The target is an HTH cro/C1-type domain-containing protein from Gammaproteobacteria.

Target sequence: MNSLAPYLDELKKMKELGSDAELARFLGVSRTHISQIRSGIHMGELLCFELALMLKRKPIELLALNRAIRSKDSRLKRYWLDIHSQCMAK

Starting nanobody, numbered sequentially along the chain: QVQLQESGGGLVQAGGSLRLSCAASGTTSGILSMGWYRQAPGKEREFVATIYLRGATDYADSVKGRFTISRDNAKNTVYLQMNSLKPEDTAVYYCAVRSIYNTSELYWGQGTQVTVSS

All structures and binding effects described here are computed predictions rather than measurements.

## Variant 1

Binder A56 in CDR2 rests on target F26, and binder R98 in CDR3 lies against target L53. What does A56W+R98L do?

It scores far below the starting design, which remains the template, the best design so far. No reliable binding mode emerges. Tryptophan may be too bulky beside F26, but the loss of arginine could also be responsible.

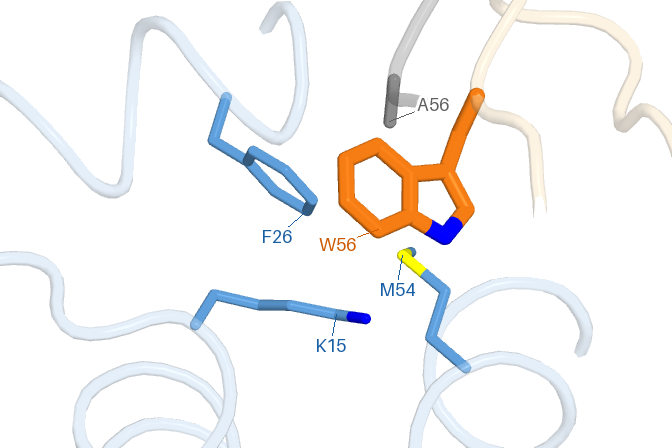
A56W near target K15, F26 and M54, with the old side chain gray, the new one orange and target residues blue. In every panel, a dashed line is a polar contact in that particular model; the text counts only contacts that most of the models share.

## Variant 2

Binder Y52 contacts target M54, while binder T103 meets target F49 and P59. How does Y52N+T103D fare?

Predicted affinity is far lower, and the binder's placement is uncertain. Both mutations put strongly polar groups against nonpolar side chains, which probably cannot make up for the water those groups must shed.

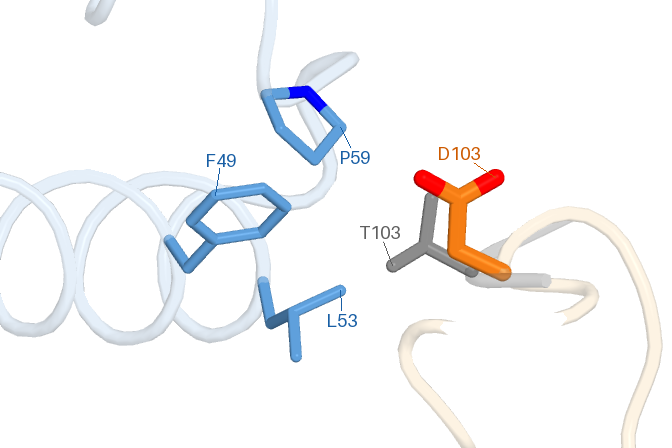
T103D, overlaid on the template's pose, beside target F49, L53 and P59.

## Variant 3

Binder R54 touches target L27 and forms a salt bridge with target E50; binder I100 sits on target F49. What follows from R54H+I100N?

The modelled interface deteriorates sharply, leaving no dependable pose. Histidine lacks arginine's reach, and asparagine is a poor partner for a phenyl ring, so either could contribute.

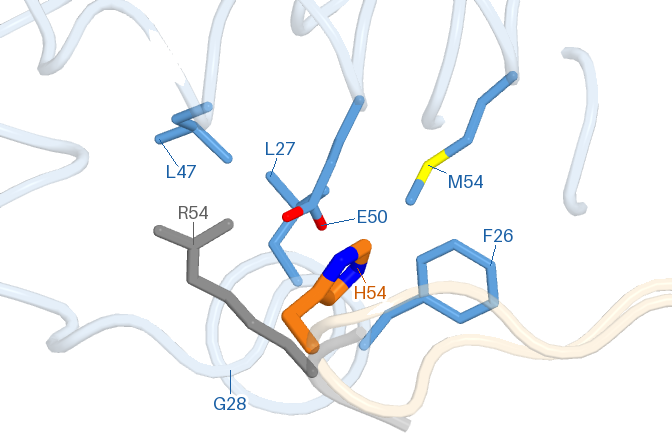
R54H, overlaid on the template's pose, near target residues including L27 and E50.

## Variant 4

Binder T57 only grazes target F26, whereas binder T103 lies against target F49 and P59. Where does T57I+T103D land?

It scores far below the template and cannot be placed with confidence. The shared mutation with variant 2 suggests that a carboxylate is unwelcome beside F49, although T103D is not tested alone.

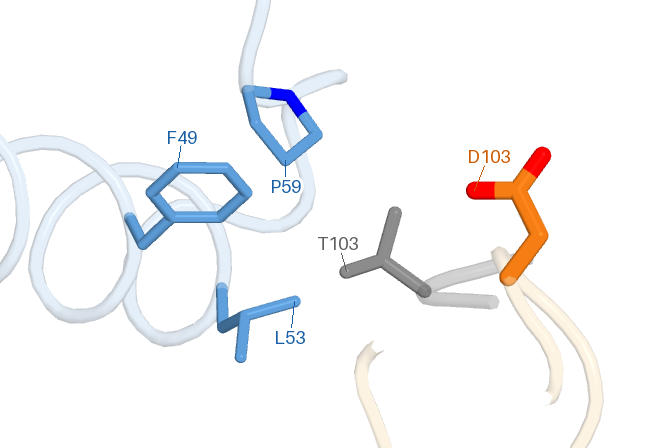
T103D on the template's pose, with target F49, L53 and P59.

## Variant 5

Binder L32 in CDR1 contacts target F49 and L53, and binder I100 shares F49. What is the effect of L32N+I100T?

Predicted affinity is much lower. No trustworthy complex is modelled, plausibly because two hydrophobic partners of F49 become more polar at once.

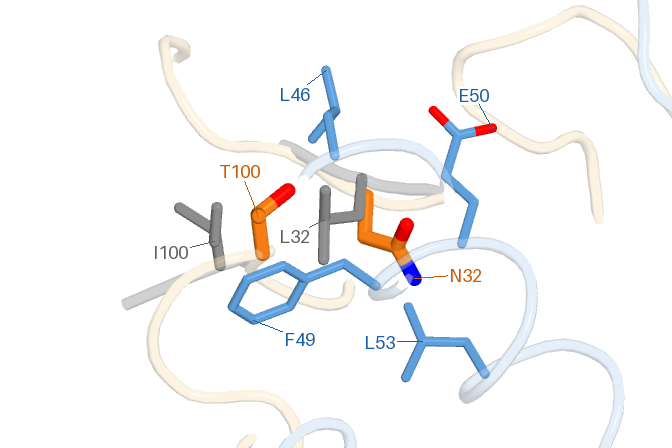
L32N+I100T on the template's pose, facing target L46, F49, E50 and L53.

## Variant 6

Binder Y52 leans on target M54, and binder R54 reaches target L27 and E50. What happens when Y52R+R54I relocates the positive charge?

The variant scores far below the template, with no settled pose. An arginine at 52 apparently cannot compensate for removing both the ring there and the long side chain at 54.

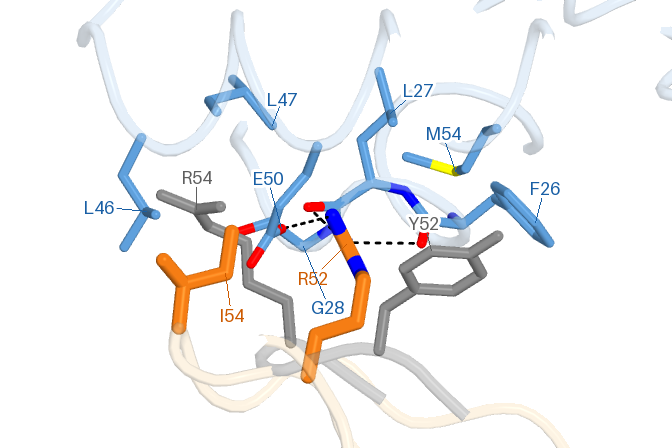
Y52R+R54I among target residues including L27, E50 and M54.

## Variant 7

Binder I100 and T103 both touch target F49, and T103 also meets target P59. How does I100L+T103N compare?

Predicted affinity is lower. Binder L100 keeps the F49 contact and Y52 gains one with target L53, but N103 makes no lasting contact. The asparagine is therefore the likelier cause.

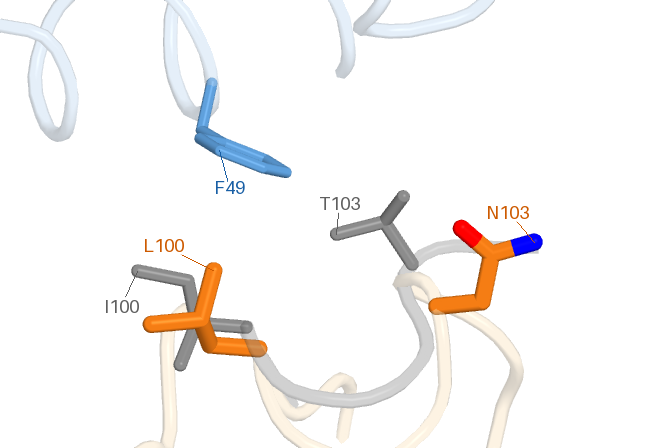
I100L+T103N beside target F49, with the old binder overlaid on the new pose.

## Variant 8

Binder Y52 covers target M54, and binder I100 adjoins target F49. What comes of Y52L+I100T?

The modelled interface deteriorates severely, and no pose is credible. Both side chains shrink, which may leave too little surface against these nonpolar residues.

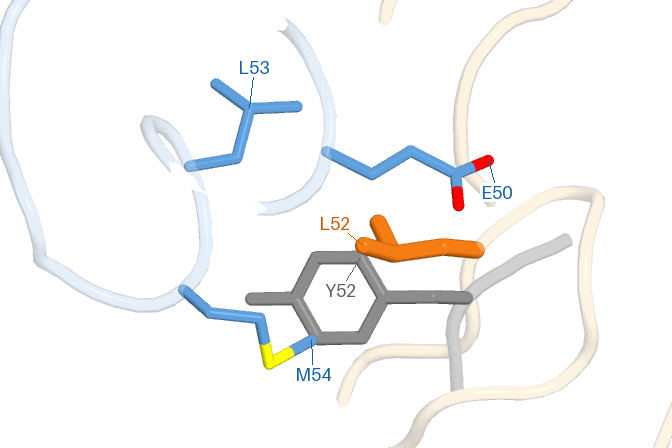
Y52L near target E50, L53 and M54.

## Variant 9

Binder Y52 and A56 touch target M54 and F26 respectively, while binder D58 forms a salt bridge with target K15. What does Y52R+A56L+D58P yield?

Predicted affinity is far lower, and the binding mode is unresolved. Losing the ring, losing the charge pair, crowding F26 and constraining the backbone with proline are all possible causes.

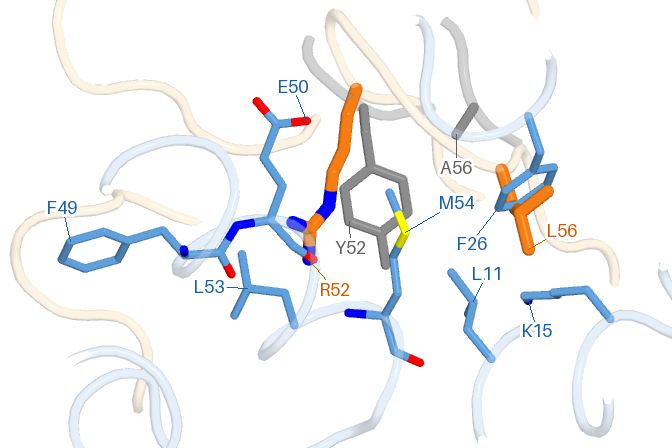
Y52R and A56L on the template's pose, near target residues including K15, F26 and M54.

## Variant 10

Binder S33 has no consistent partner on the target, while binder T103 contacts target F49 and P59. How does S33T+T103Y perform?

It scores above the starting design and becomes the template. T33 still lacks a steady contact, and Y103 meets the same two residues, perhaps covering them better with its ring. The backbone of binder L53 gains a hydrogen bond to target E50. Binder L32 loses target L53, and R54 loses its salt bridge to E50, so that charge pair appears dispensable.

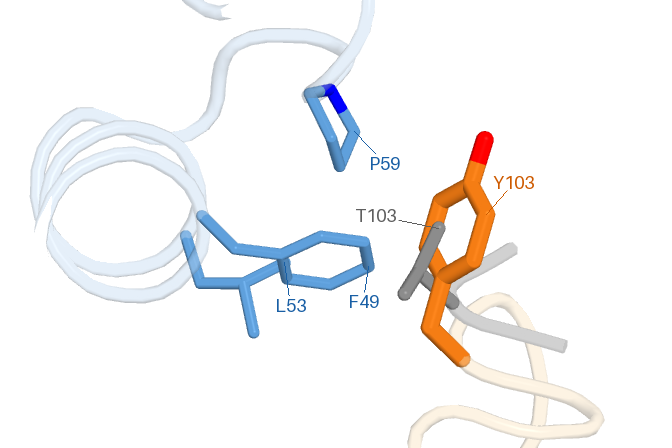
T103Y against target F49, L53 and P59.

## Variant 11

Binder Y52 now rests on target E50 and M54, while binder R54 skims target L27, G28, V29, L47 and E50. What does Y52I+R54Y change?

The modelled interface deteriorates greatly. I52 retains E50 but loses M54, while Y54 contacts target L46 and L47 and binder T33 hydrogen-bonds to E50. Uncovering M54 may outweigh these gains, consistent with the earlier replacements of Y52.

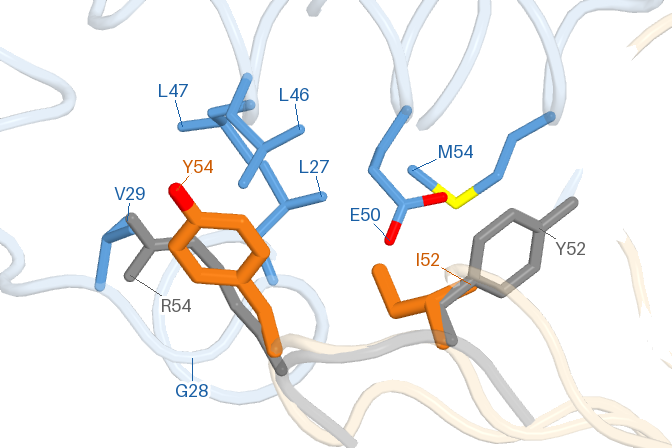
Y52I+R54Y with target residues including L46, L47, E50 and M54.

## Variant 12

Binder T57 brushes target F26, and binder Y103 spans target F49 and P59. What results from T57I+Y103V?

Predicted affinity is essentially unchanged, and the template stays. I57 remains marginal, and V103 keeps only F49. Binder A56 and I100 lose their contacts, while R54 gains target L46, L47 and a backbone hydrogen bond to E50. These shifts may cancel out, and a ring at 103 seems not to be essential.

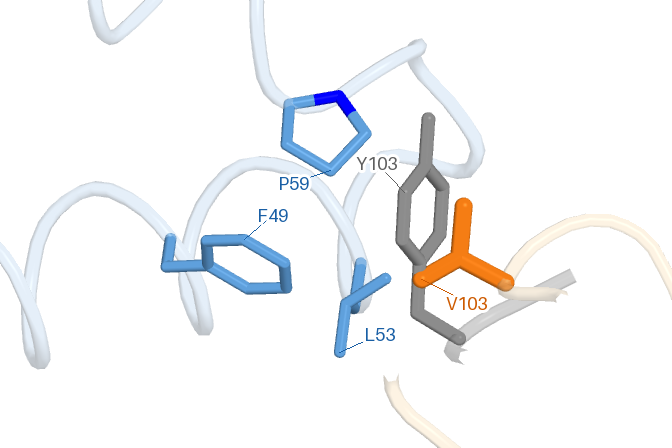
Y103V beside target F49, L53 and P59.

## Variant 13

Binder L32 contacts target F49, binder T57 hardly reaches target F26, and binder L106 has no stable contact. How does L32I+T57I+L106G fare?

The modelled interface improves, and all three mutations enter the template. I32 touches target L46, F49, E50 and L53, while I57 and G106 remain peripheral. Binder R54 gains target L46, L47 and a hydrogen bond to the backbone of L27, though A56 loses F26. Isoleucine's branching probably fits this helical surface better, but its contribution is not isolated.

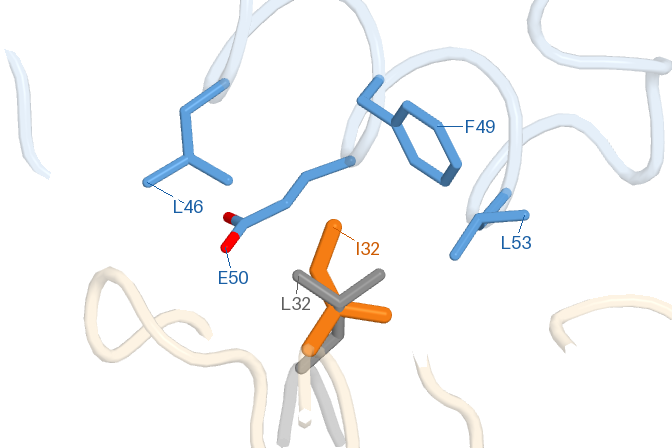
L32I facing target L46, F49, E50 and L53.

## Variant 14

Binder Y52 lies on target E50 and M54, and binder Y103 on target F49, L53 and P59. Where does Y52L+Y103D stand?

It scores far below the template, without a convincing pose. Both mutations appear in earlier steep declines, supporting the inference that removing the ring at 52, placing a charge beside F49, or both are costly.

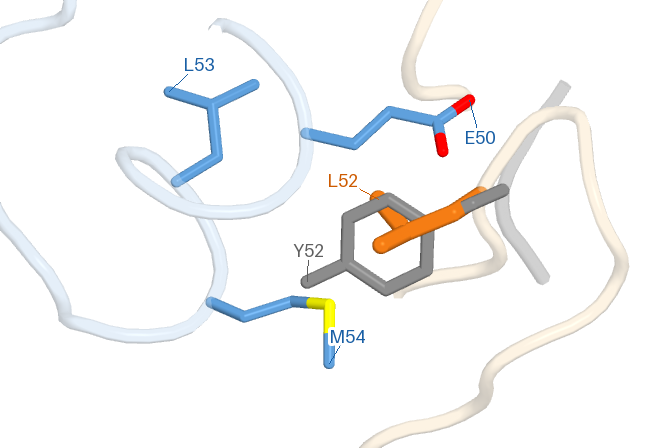
Y52L alongside target E50, L53 and M54.

## Variant 15

Binder L53 contacts target L46 and hydrogen-bonds through its backbone to target E50; binder I57 grazes target F26. What does L53P+I57M do?

Predicted affinity is lower. P53 touches L46 and E50 but loses the hydrogen bond, as expected for a residue with no backbone NH, and M57 stays marginal. Binder R54 regains its salt bridge to E50, while Y103 loses target F49. The missing hydrogen bond and F49 contact plausibly account for the decline.

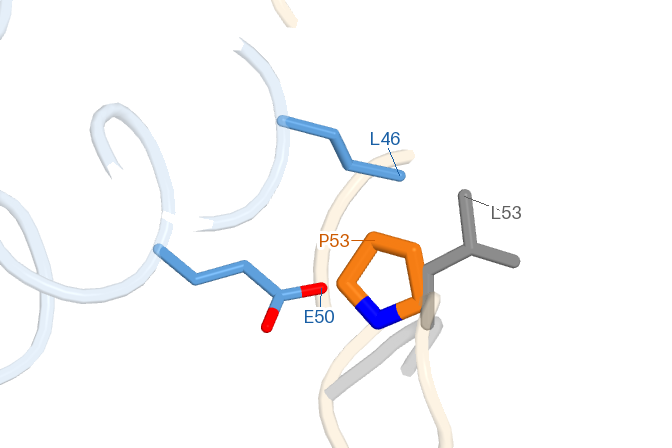
L53P next to target L46 and E50.

## Variant 16

Binder D58 pairs with target K15, and binder I100 touches target F49. What follows from D58E+I100F?

Predicted affinity is higher, so both mutations are carried forward. E58 preserves the contact and salt bridge with K15, and F100 reaches target L46 as well as F49. The ring's broader nonpolar coverage is a likely reason, though glutamate's extra length may also help.

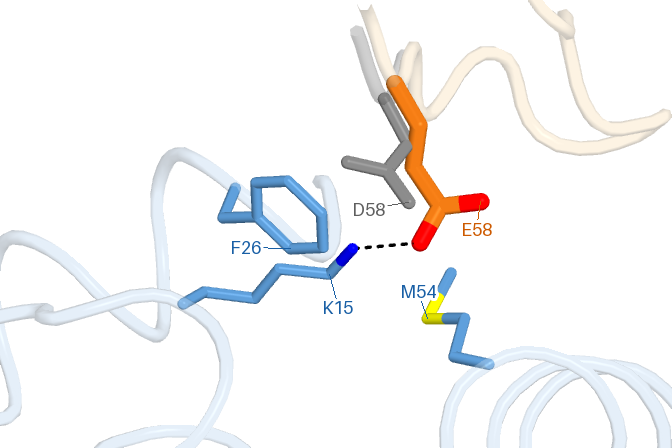
D58E near target K15, F26 and M54.

## Variant 17

Binder L53 contacts target L46, while binder R54 lies along target L46, L47 and E50 and hydrogen-bonds to the backbone of L27 and G28. Both binder residues make backbone hydrogen bonds to E50, and binder I57 skims target F26. How does L53K+R54K+I57W compare?

The modelled interface deteriorates sharply. K53 has no steady partner, and K54 touches only G28. W57 settles on F26 and makes a backbone hydrogen bond to target K15, and binder Y52 and A56 gain contacts, but E58 loses K15 and I32 loses E50. The collapse of the hydrogen bonds at 53 and 54 probably dominates: lysine keeps arginine's charge but lacks its flat array of donors.

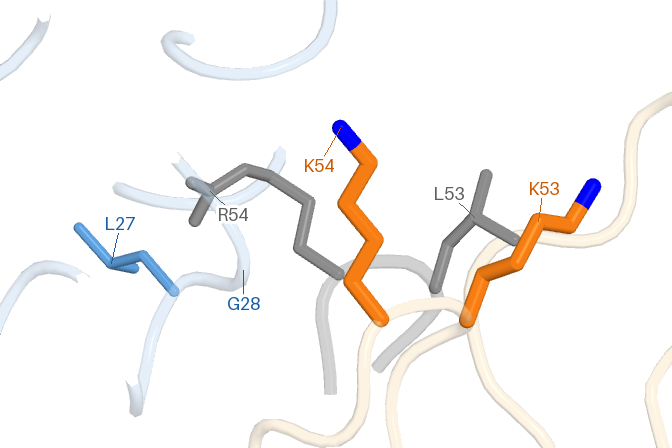
L53K and R54K near target L27 and G28, with the old binder overlaid on the new pose.

## The final design

Variant 16 is the best overall. It carries L32I+S33T+T57I+D58E+I100F+T103Y+L106G, has a confidently modelled interface and scores far above the start.

Final sequence: QVQLQESGGGLVQAGGSLRLSCAASGTTSGIITMGWYRQAPGKEREFVATIYLRGAIEYADSVKGRFTISRDNAKNTVYLQMNSLKPEDTAVYYCAVRSFYNYSEGYWGQGTQVTVSS

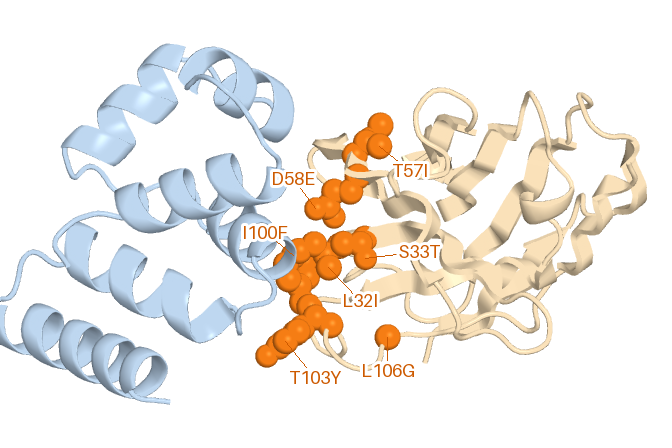
The final complex, with the target pale blue, the binder pale orange and side chains that differ from the start as orange spheres.

The predictions favor hydrophobic or aromatic side chains over the target's helical patch of L46, F49, L53 and P59. Binder I32, F100 and Y103 supply them, with R98 also resting on target L53. In CDR2, they favor tyrosine at 52 against target M54, leucine at 53 with its backbone free to bond to target E50, arginine at 54 reaching the backbone of target L27 and G28, and an acidic residue at 58 opposite target K15. Binder positions 33, 57 and 106 make little direct contact.

The changes to avoid are small polar residues at 32 and 100, aspartate or asparagine at 103, proline or lysine at 53, and replacement of Y52 or R54. Because every variant combines mutations, each of these preferences remains an inference.